# A nanobody interface on ribonuclease VapC from Cytophagales

The nanobody covers a largely helical surface of ribonuclease VapC from Cytophagales. On one side, a short glycine–aspartate loop joins two helical stretches rich in leucine and alanine, followed by a loop carrying a glutamate. On the other, a further helix presents isoleucine, aspartate, leucine and tyrosine side chains.

Target sequence: MKERLFCDTNALIRLLEGDALVSALLAEKRIYISAITEMEMQCKPNIKASERAIIRDLLSYCIIVDLTDAIKDRAIKVRLSTRLKLMDAIVGASAIEAGLPLVTADEKFSSLRGTDVIMLPQR

Starting nanobody: QVQLQESGGGLVQPGGSLRLSCIASGRTFGILSMGWFRQVPGKERTFVSGIAISNDREYYVNSVKGRFTISRDRAKNTVYLQMNSLKPEDTAVYYCAAFDGSKMKAYWGQGTQVTVSS

Structure prediction before any mutation:
């Protein structure tokens, strides 16, 4: 059975950049992402067709967690109790409601309570 | 679908050097990074060094920075790890790895023993 991890956008970007540490951490895992991350991965300006195809394949292996009422309620609480901006609060809330550790390179998530935060090393 | 073959391990004295090689064969499209990991018996594999395929960006664990250098030969589909100033703490089985990031898949070689003994 595969270990289950929740990832934010910058973790997946590092994976696509070929970061071998991130690759080893995420390989063979069951990866969950917010609908926010699903959208953010596809909003890169001037994306090449080949890059778009790689992103689409990656997203097809991810489990997308939709913005439910429970996640909205949690995100409001997270936003009010931290310095996270709303989009980051939604990602954090999604991980909390899924009961999964959050993998991120963004130090702002160190203040998140309610789930474990797996902080990727700075470059 | 990709197969990895390591070579270059051996027995050296502290302060010595070794060069590991990893030849990739088979289907390599989709591989975003390759690298080296090492394992001491009874412990998990740990990252040593890696290289991003698209731009050859190099990654190192702090304990090997300045001593180890990763490189690759695109024509030969080979990744190298030059290991200088070897220490007894570097004793391990070294594994080559290749990662298909778009499919969340890892491929591993069979490993090559590096032994640094006083």
């Amino acid at each position: 059975m595969k270990e289950r991890l929740f990832c934010d956008t910058n973790a997946l970007i590092r994976l696509l950049e070929g970061d071998a540490l991130v690759s080893a951490l995420l390989a063979e895992k069951r990866i969950y992402i917010s609908a926010i991350t699903e959208m953010e991965m596809q909003c890169k300006p001037n994306i090449k067709a080949s890059e778009r195809a790689i992103i689409r394949d990656l997203l097809s292996y991810c489990i997308i967690v939709d913005l439910t009422d429970a996640i909205k309620d949690r995100a409001i609480k997270v936003r009010l109790s931290t310095r996270l901006k709303l989009m980051d609060a939604i990602v954090g809330a999604s991980a909390i409601e899924a009961g999964l550790p959050l993998v991120t390179a963004d130090e702002k998530f160190s203040s998140l309570r309610g789930t474990d935060v797996i902080m990727l090393p700075q470059r | 679908q990709v197969q990895l073959q390591e070579s270059g391990g051996g027995l050296v004295q502290p302060g010595g050097s070794l060069r590991l090689s990893c030849i990739a064969s088979g289907r390599t499209f989709g591989i975003l990074s390759m690298g080296w990991f090492r394992q001491v018996p009874g412990k998990e594999r740990t990252f040593v060094s890696g290289i991003a395929i698209s731009n050859d960006r190099e990654y190192y664990v702090n304990s090997v920075k300045g001593r180890f250098t990763i490189s690759r030969d695109r024509a030969k589909n080979t990744v190298y790890l030059q290991m200088n100033s070897l220490k007894p703490e570097d004793t391990a089985v070294y594994y080559c790895a290749a990662f298909d990031g778009s499919k969340m898949k890892a491929y591993w070689g069979q490993g090559t023993q590096v032994t640094v003994s006083s």

Every structure and binding effect described here is computed rather than measured. Residues are numbered sequentially along each chain, without an antibody numbering scheme. All replacements are in the binder, and each variant is made from and compared with the current lead, initially the starting nanobody.

## CDR3 and the target helices

The first variant, p.Gly101Tyr, replaces a CDR3 glycine that only grazes target Leu15 and Leu58. It ranks level with the current lead and is not kept. The tyrosine reaches target Leu16 and Ile54, while binder Met104 exchanges target Leu58 for Leu26. There appears to be room for a ring here, but no net benefit from it.

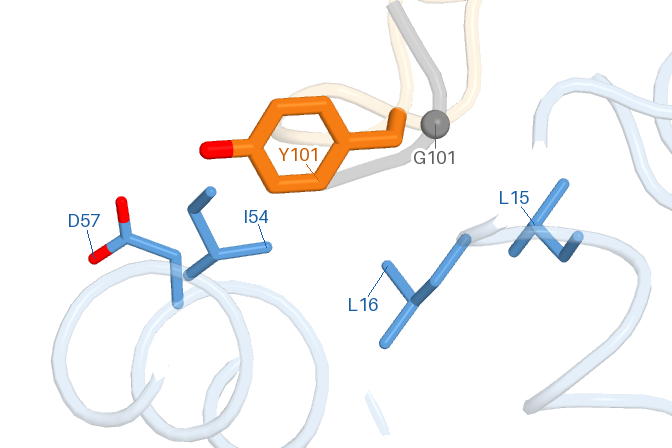
The p.Gly101Tyr site, with the old residue in gray, the new side chain in orange and target Leu15, Leu16, Ile54 and Asp57 in blue. In every panel, a dashed line is a polar contact in that particular model; the text counts only contacts that most of the models share.

In p.Phe99Pro, proline replaces a CDR3 ring that lies against target Ser23, Ala24 and Ala27. The predicted loss is large. No reliable binding arrangement emerges, so new contacts cannot be assigned. Removing the aromatic surface and constraining the loop backbone are both plausible causes.

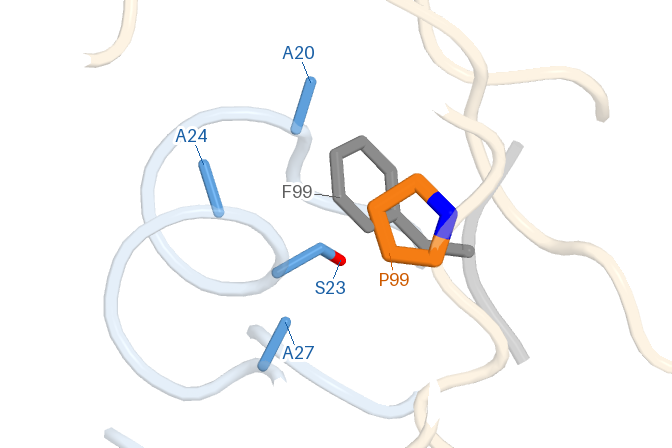
Replacement p.Phe99Pro beside target Ala20, Ser23, Ala24 and Ala27.

The next variant combines p.Ile53Trp, at a CDR2 position without persistent target contact, with p.Phe99Trp, at the ring facing target Ser23, Ala24 and Ala27. It ranks far worse, and the binder cannot be placed with confidence. Tryptophan may be too bulky at position 99, but either replacement could be responsible.

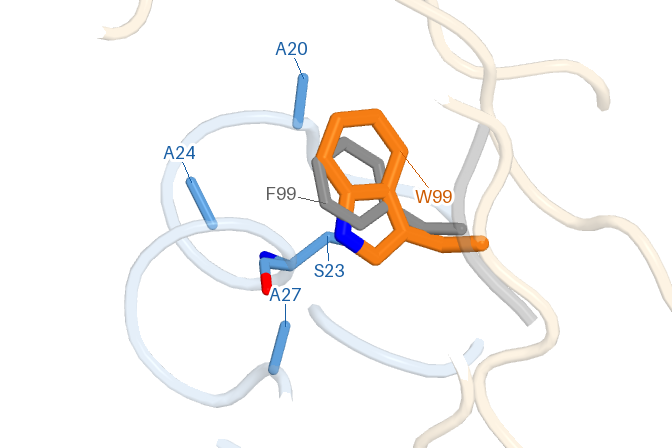
Replacement p.Phe99Trp with target Ala20, Ser23, Ala24 and Ala27.

Binder Met104 in CDR3 nestles against target Leu15, Ile31 and Leu58 and shares a main-chain hydrogen bond with Glu28. Enlarging it with p.Met104Trp brings a large predicted loss. Tryptophan retains those nonpolar partners, adds target Tyr61 and Cys62, and hydrogen-bonds to the target backbone at Leu26 and Lys29 instead of Glu28. Binder Phe99 also trades target Ala24 for Leu15. The indole may win its extra contacts by displacing the loop from a better position.

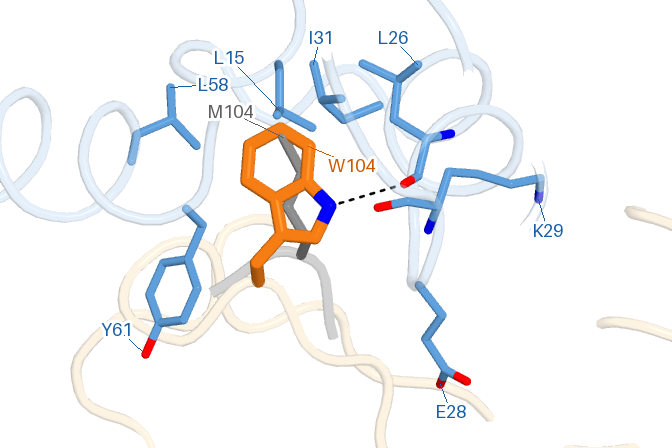
Replacement p.Met104Trp among target Leu15, Leu26, Glu28, Lys29, Ile31, Leu58 and Tyr61.

## CDR2 and CDR1 around the target Gly18 loop

Replacement p.Gly50Ser adds a small side chain where CDR2 lightly brushes target Ala20. The variant ranks far worse. Serine makes only marginal contact with target Gly18 and Ala20. Although binder Phe99 gains target Leu15, binder Ser33 loses its hydrogen bond to target Ser23, and framework residues Phe37 and Phe47 lose target Ala24 and Leu21, respectively. Even a small addition here seems to change how the nanobody sits.

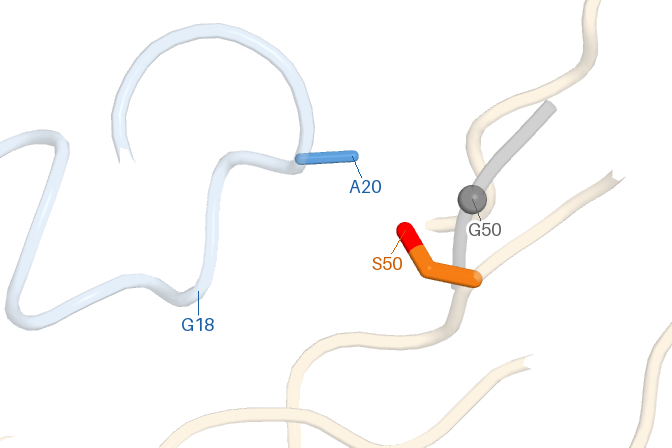
Replacement p.Gly50Ser near target Gly18 and Ala20.

At the same glycine beside target Ala20, p.Gly50Gln introduces a longer polar side chain. A large predicted loss follows, with no dependable model of the complex. Together with the serine result, this suggests that position 50 has little space for a side chain.

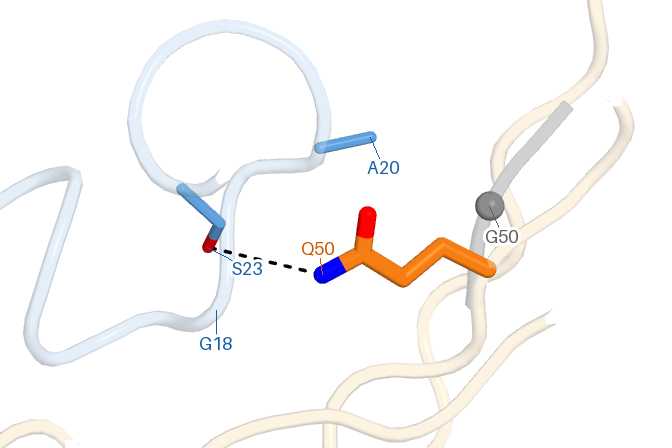
Replacement p.Gly50Gln near target Gly18, Ala20 and Ser23.

A double variant pairs p.Ala52Tyr, at a CDR2 alanine resting on target Gly18, with p.Gly101Thr, at the glycine skimming target Leu15 and Leu58. It ranks worse. The tyrosine spans target Glu17 to Asp19 and hydrogen-bonds to Asp19, while the threonine touches target Leu15 and bonds to its backbone. Binder Ser33 moves its hydrogen bond from target Ser23 to the Gly18 backbone, and binder Met104 gains target Leu26. Crowding or the cost of burying polar groups may outweigh these additions, but the two replacements cannot be separated.

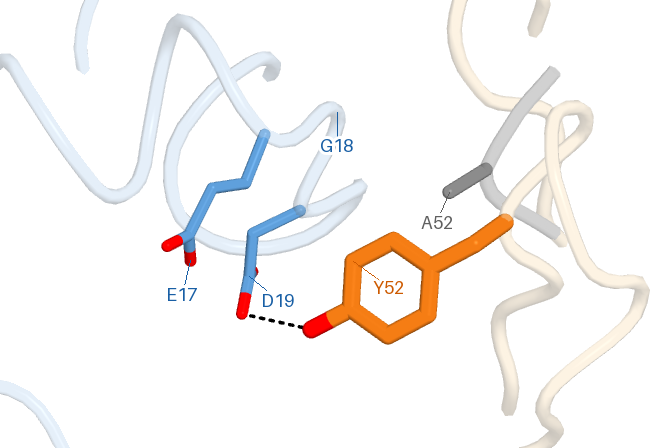
Replacement p.Ala52Tyr with target Glu17, Gly18 and Asp19.

In CDR1, p.Leu32Phe substitutes an aromatic ring for a leucine touching target Leu16. The result is a predicted loss. Phenylalanine keeps that contact and reaches target Ile54, but the salt bridge between binder Lys105 and target Glu28 disappears. Added bulk here may disturb the fit elsewhere.

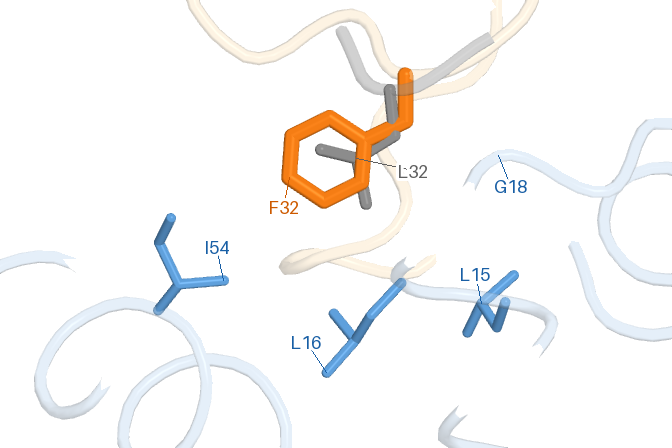
Replacement p.Leu32Phe with target Leu15, Leu16, Gly18 and Ile54.

## The Tyr61 and Gly18 flanks of the target site

Replacement p.Lys103Arg preserves the positive charge of a CDR3 residue lying against target Tyr61. The variant ranks better and becomes the current lead. Arginine maintains that contact, while binder Ser102 gains a hydrogen bond to target Asp57 and contact with Leu58, and binder Met104 reaches target Leu26. The flat guanidinium group may suit the tyrosine ring and help settle the neighboring loop.

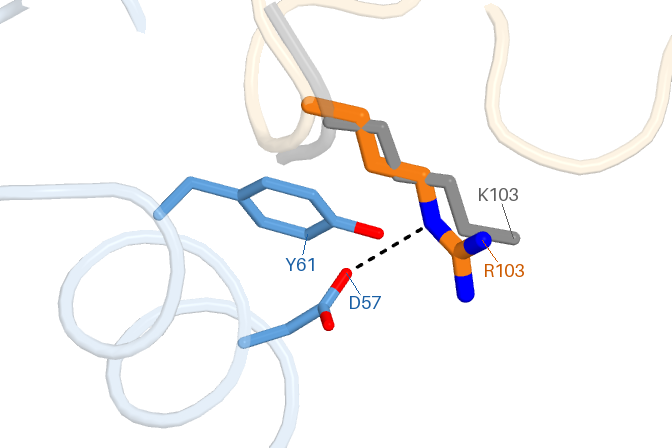
Replacement p.Lys103Arg beside target Asp57 and Tyr61.

With p.Ala52Gly, CDR2 gives up the methyl group that meets target Gly18. This ranks worse than the current lead. Only a faint contact with Gly18 remains, suggesting that the methyl usefully fills a small gap against the target loop.

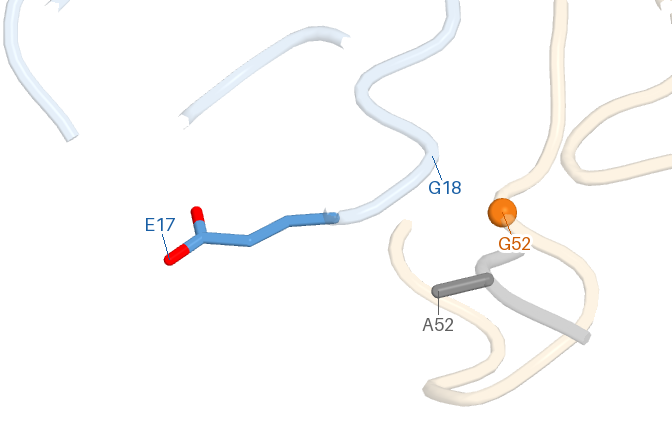
Replacement p.Ala52Gly beside target Glu17 and Gly18.

Variant p.Leu32Val shortens the CDR1 side chain that contacts target Leu16. It yields a predicted gain and is carried forward alongside p.Lys103Arg. Valine rests on target Gly18 instead. Binder Ser102 now touches target Asp57 without a hydrogen bond, and binder Met104 releases target Leu26. Given the loss with phenylalanine, a compact side chain probably lets CDR1 fit more comfortably.

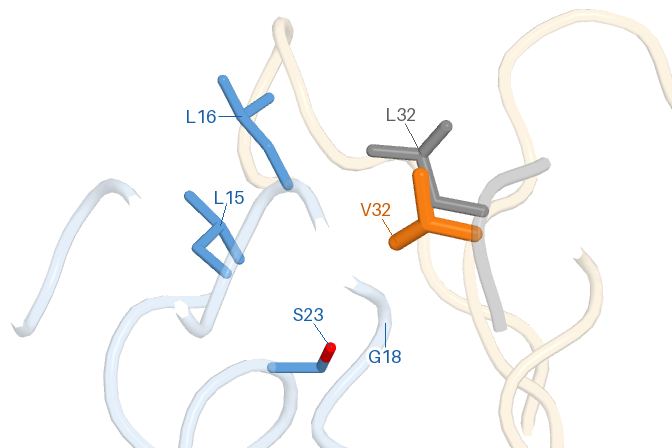
Replacement p.Leu32Val with target Leu15, Leu16, Gly18 and Ser23.

Binder Ser54 in CDR2 has only glancing contact with target Glu17, and p.Ser54Ala removes its hydroxyl. The ranking is essentially unchanged, so the current lead stays. Alanine has no consistent target partner, which suggests that the hydroxyl contributes little.

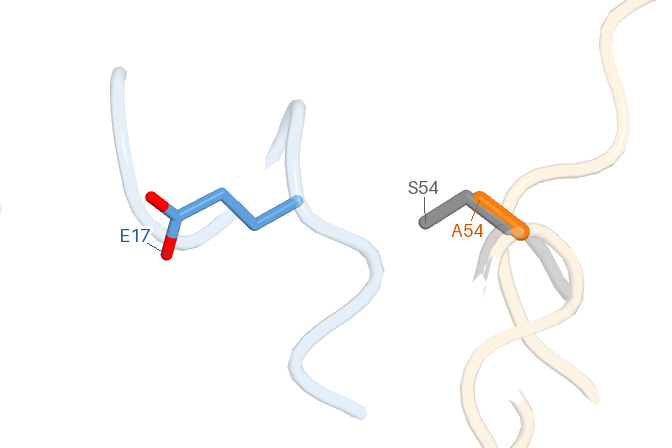
Replacement p.Ser54Ala near target Glu17.

Replacement p.Ser54Thr adds a methyl group to the same serine near target Glu17. Neither gain nor loss is predicted, and serine is retained. Threonine forms a hydrogen bond to the Glu17 backbone, but at the edge of an interface such a bond may merely replace one with water.

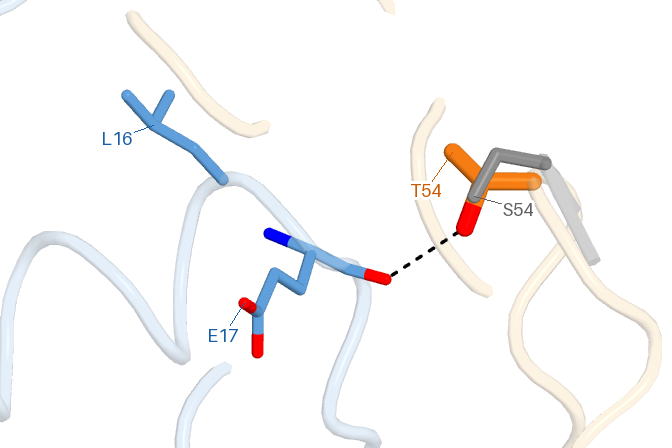
Replacement p.Ser54Thr near target Leu16 and Glu17.

In p.Ser33Pro, the affected CDR1 serine touches target Gly18 and Ala20 and hydrogen-bonds to Ser23. The variant ranks far worse, and its placement on the target is uncertain. Proline removes both the hydroxyl and the backbone amide hydrogen, and its ring may distort this closely fitted segment.

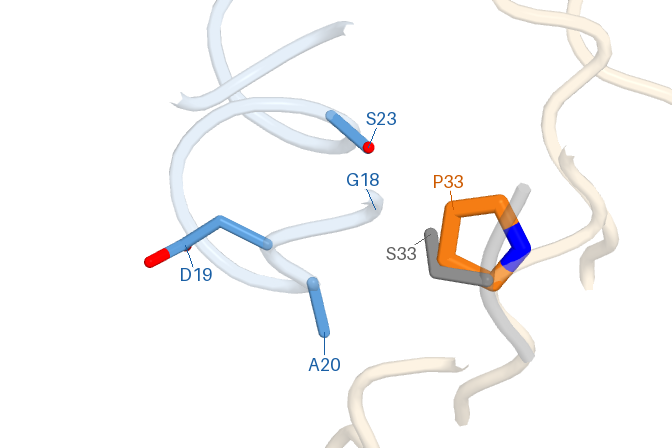
Replacement p.Ser33Pro with target Gly18, Asp19, Ala20 and Ser23.

## The helical face and the target Asp19 edge

Replacement p.Ser102Gln lengthens a CDR3 residue in contact with target Asp57 and Leu58. It ranks about the same and is not adopted. Glutamine keeps both partners and adds target Ile54, a benefit perhaps offset by the cost of ordering a flexible side chain.

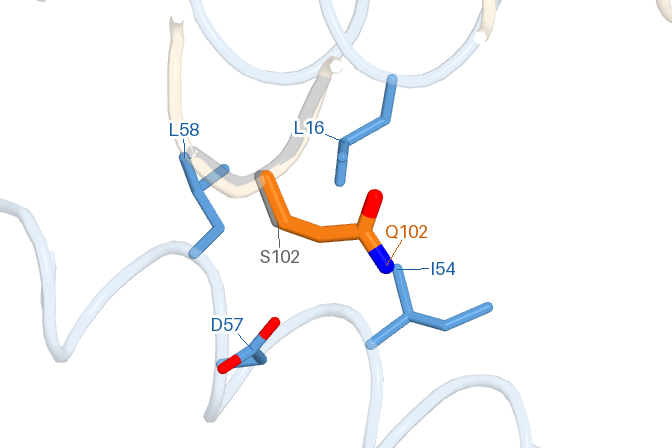
Replacement p.Ser102Gln with target Leu16, Ile54, Asp57 and Leu58.

Two CDR3 replacements come together in p.Phe99Leu and p.Gly101Ser. The original ring covers target Ser23, Ala24 and Ala27, and the glycine lies just within reach of target Leu15 and Leu58. The pair produces a large predicted loss. Leucine retains only Ser23, while the new serine touches Leu15 and hydrogen-bonds to Ser23. Binder Ser33 loses its own bond to that residue, and binder Ser102 and Met104 lose target Asp57 and Tyr61, respectively. Reduced coverage of the helix is a plausible cause, although the effect of leucine is not isolated.

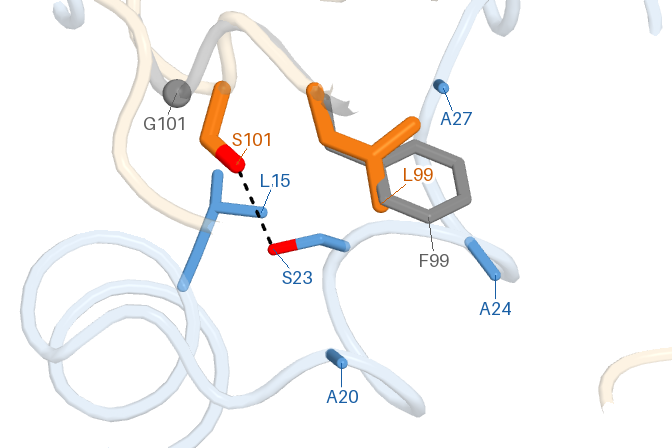
Replacements p.Phe99Leu and p.Gly101Ser with target Leu15, Ala20, Ser23, Ala24 and Ala27.

Another CDR3 pair, p.Gly101Val and p.Ala106Tyr, changes the glycine near target Leu15 and Leu58 and an alanine whose backbone hydrogen-bonds to target Glu28. This variant ranks better, and both replacements enter the current lead. Valine meets target Leu15, Leu16 and Leu58. Tyrosine lies along target Ser23, Ala24 and Ala27, hydrogen-bonding to Ser23 and the Ala24 backbone.

Elsewhere, binder Phe29, Phe47 and Tyr59 gain target Ile54, Ala24 and Leu21, respectively. Binder Ser33 loses target Ala20 and its bond to Ser23, and binder Phe99 loses target Ala24. Nonpolar filling among the leucines and broader coverage of the helix could both help, and neither replacement can be credited alone.

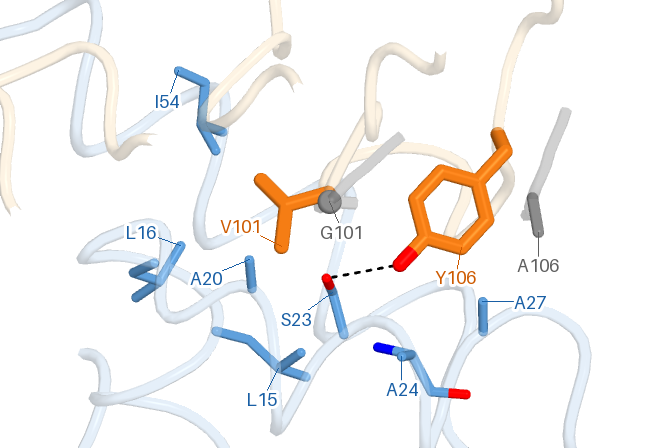
Replacements p.Gly101Val and p.Ala106Tyr with target Leu15, Leu16, Ala20, Ser23, Ala24, Ala27 and Ile54.

Replacement p.Tyr59Arg puts a positive charge where a CDR2 ring spans target Asp19, Ala20 and Leu21. The variant ranks far worse. Arginine forms a salt bridge with Asp19 but abandons the other partners. Binder Phe47 loses target Leu21 and Ala24, and binder Ala52 loses target Gly18, while binder Phe29, Val32 and Met104 gain target Asp57, Leu16 and Ile31, respectively. The charge pair apparently cannot compensate for the lost aromatic packing.

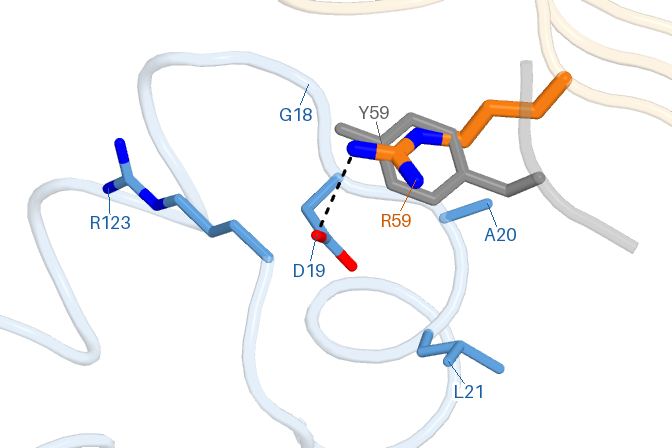
Replacement p.Tyr59Arg with target Gly18, Asp19, Ala20, Leu21 and Arg123.

## The interface as a whole

The best design overall carries p.Leu32Val, p.Gly101Val, p.Lys103Arg and p.Ala106Tyr. It ranks far better than the starting nanobody, and its interface is predicted with confidence.

Final nanobody: QVQLQESGGGLVQPGGSLRLSCIASGRTFGIVSMGWFRQVPGKERTFVSGIAISNDREYYVNSVKGRFTISRDRAKNTVYLQMNSLKPEDTAVYYCAAFDVSRMKYYWGQGTQVTVSS

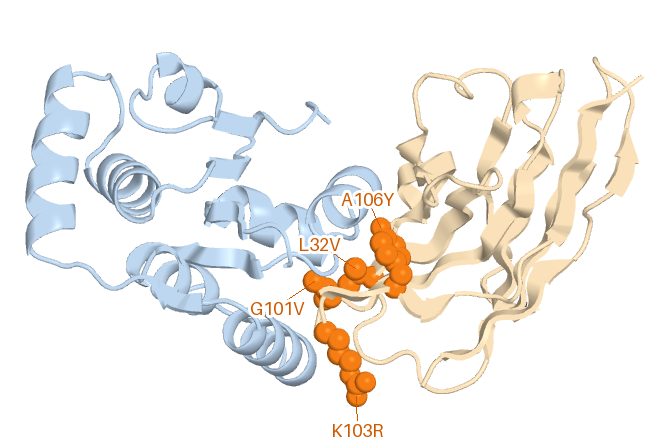
The final complex, with the target in pale blue, the binder in pale orange and side chains that differ from the start as orange spheres.

The predictions favor a CDR3 that covers the target helices with well-fitted, mostly nonpolar side chains. Binder Val101 and Met104 engage the patch around target Leu15 and Leu58, with Met104 also holding the main chain of target Glu28. The binder's aromatic Phe99 and Tyr106 cover the helix around target Ser23 and Ala27, though Val101 and Tyr106 are supported only as a pair. Arginine is preferred to lysine at binder position 103, possibly for an indirect reason, since it is not among the final design's direct contacts.

Around target Gly18 and Ala20, the predictions favor compact binder residues: valine at 32, serine at 33, glycine at 50 and alanine at 52. Beside them, the rings of binder Phe47 and Tyr59 cover target Ala20 and Leu21. Binder positions 54 and 102 tolerate the replacements tried.

The changes to avoid in the binder are proline at 33 or 99, a side chain at 50, a bulky ring at 32 or 104, glycine at 52 and arginine at 59. Every variant lacking Phe99 also ranks far worse. An extra hydrogen bond or salt bridge does not by itself bring a predicted gain on this surface, where preserving the surrounding fit appears to matter more.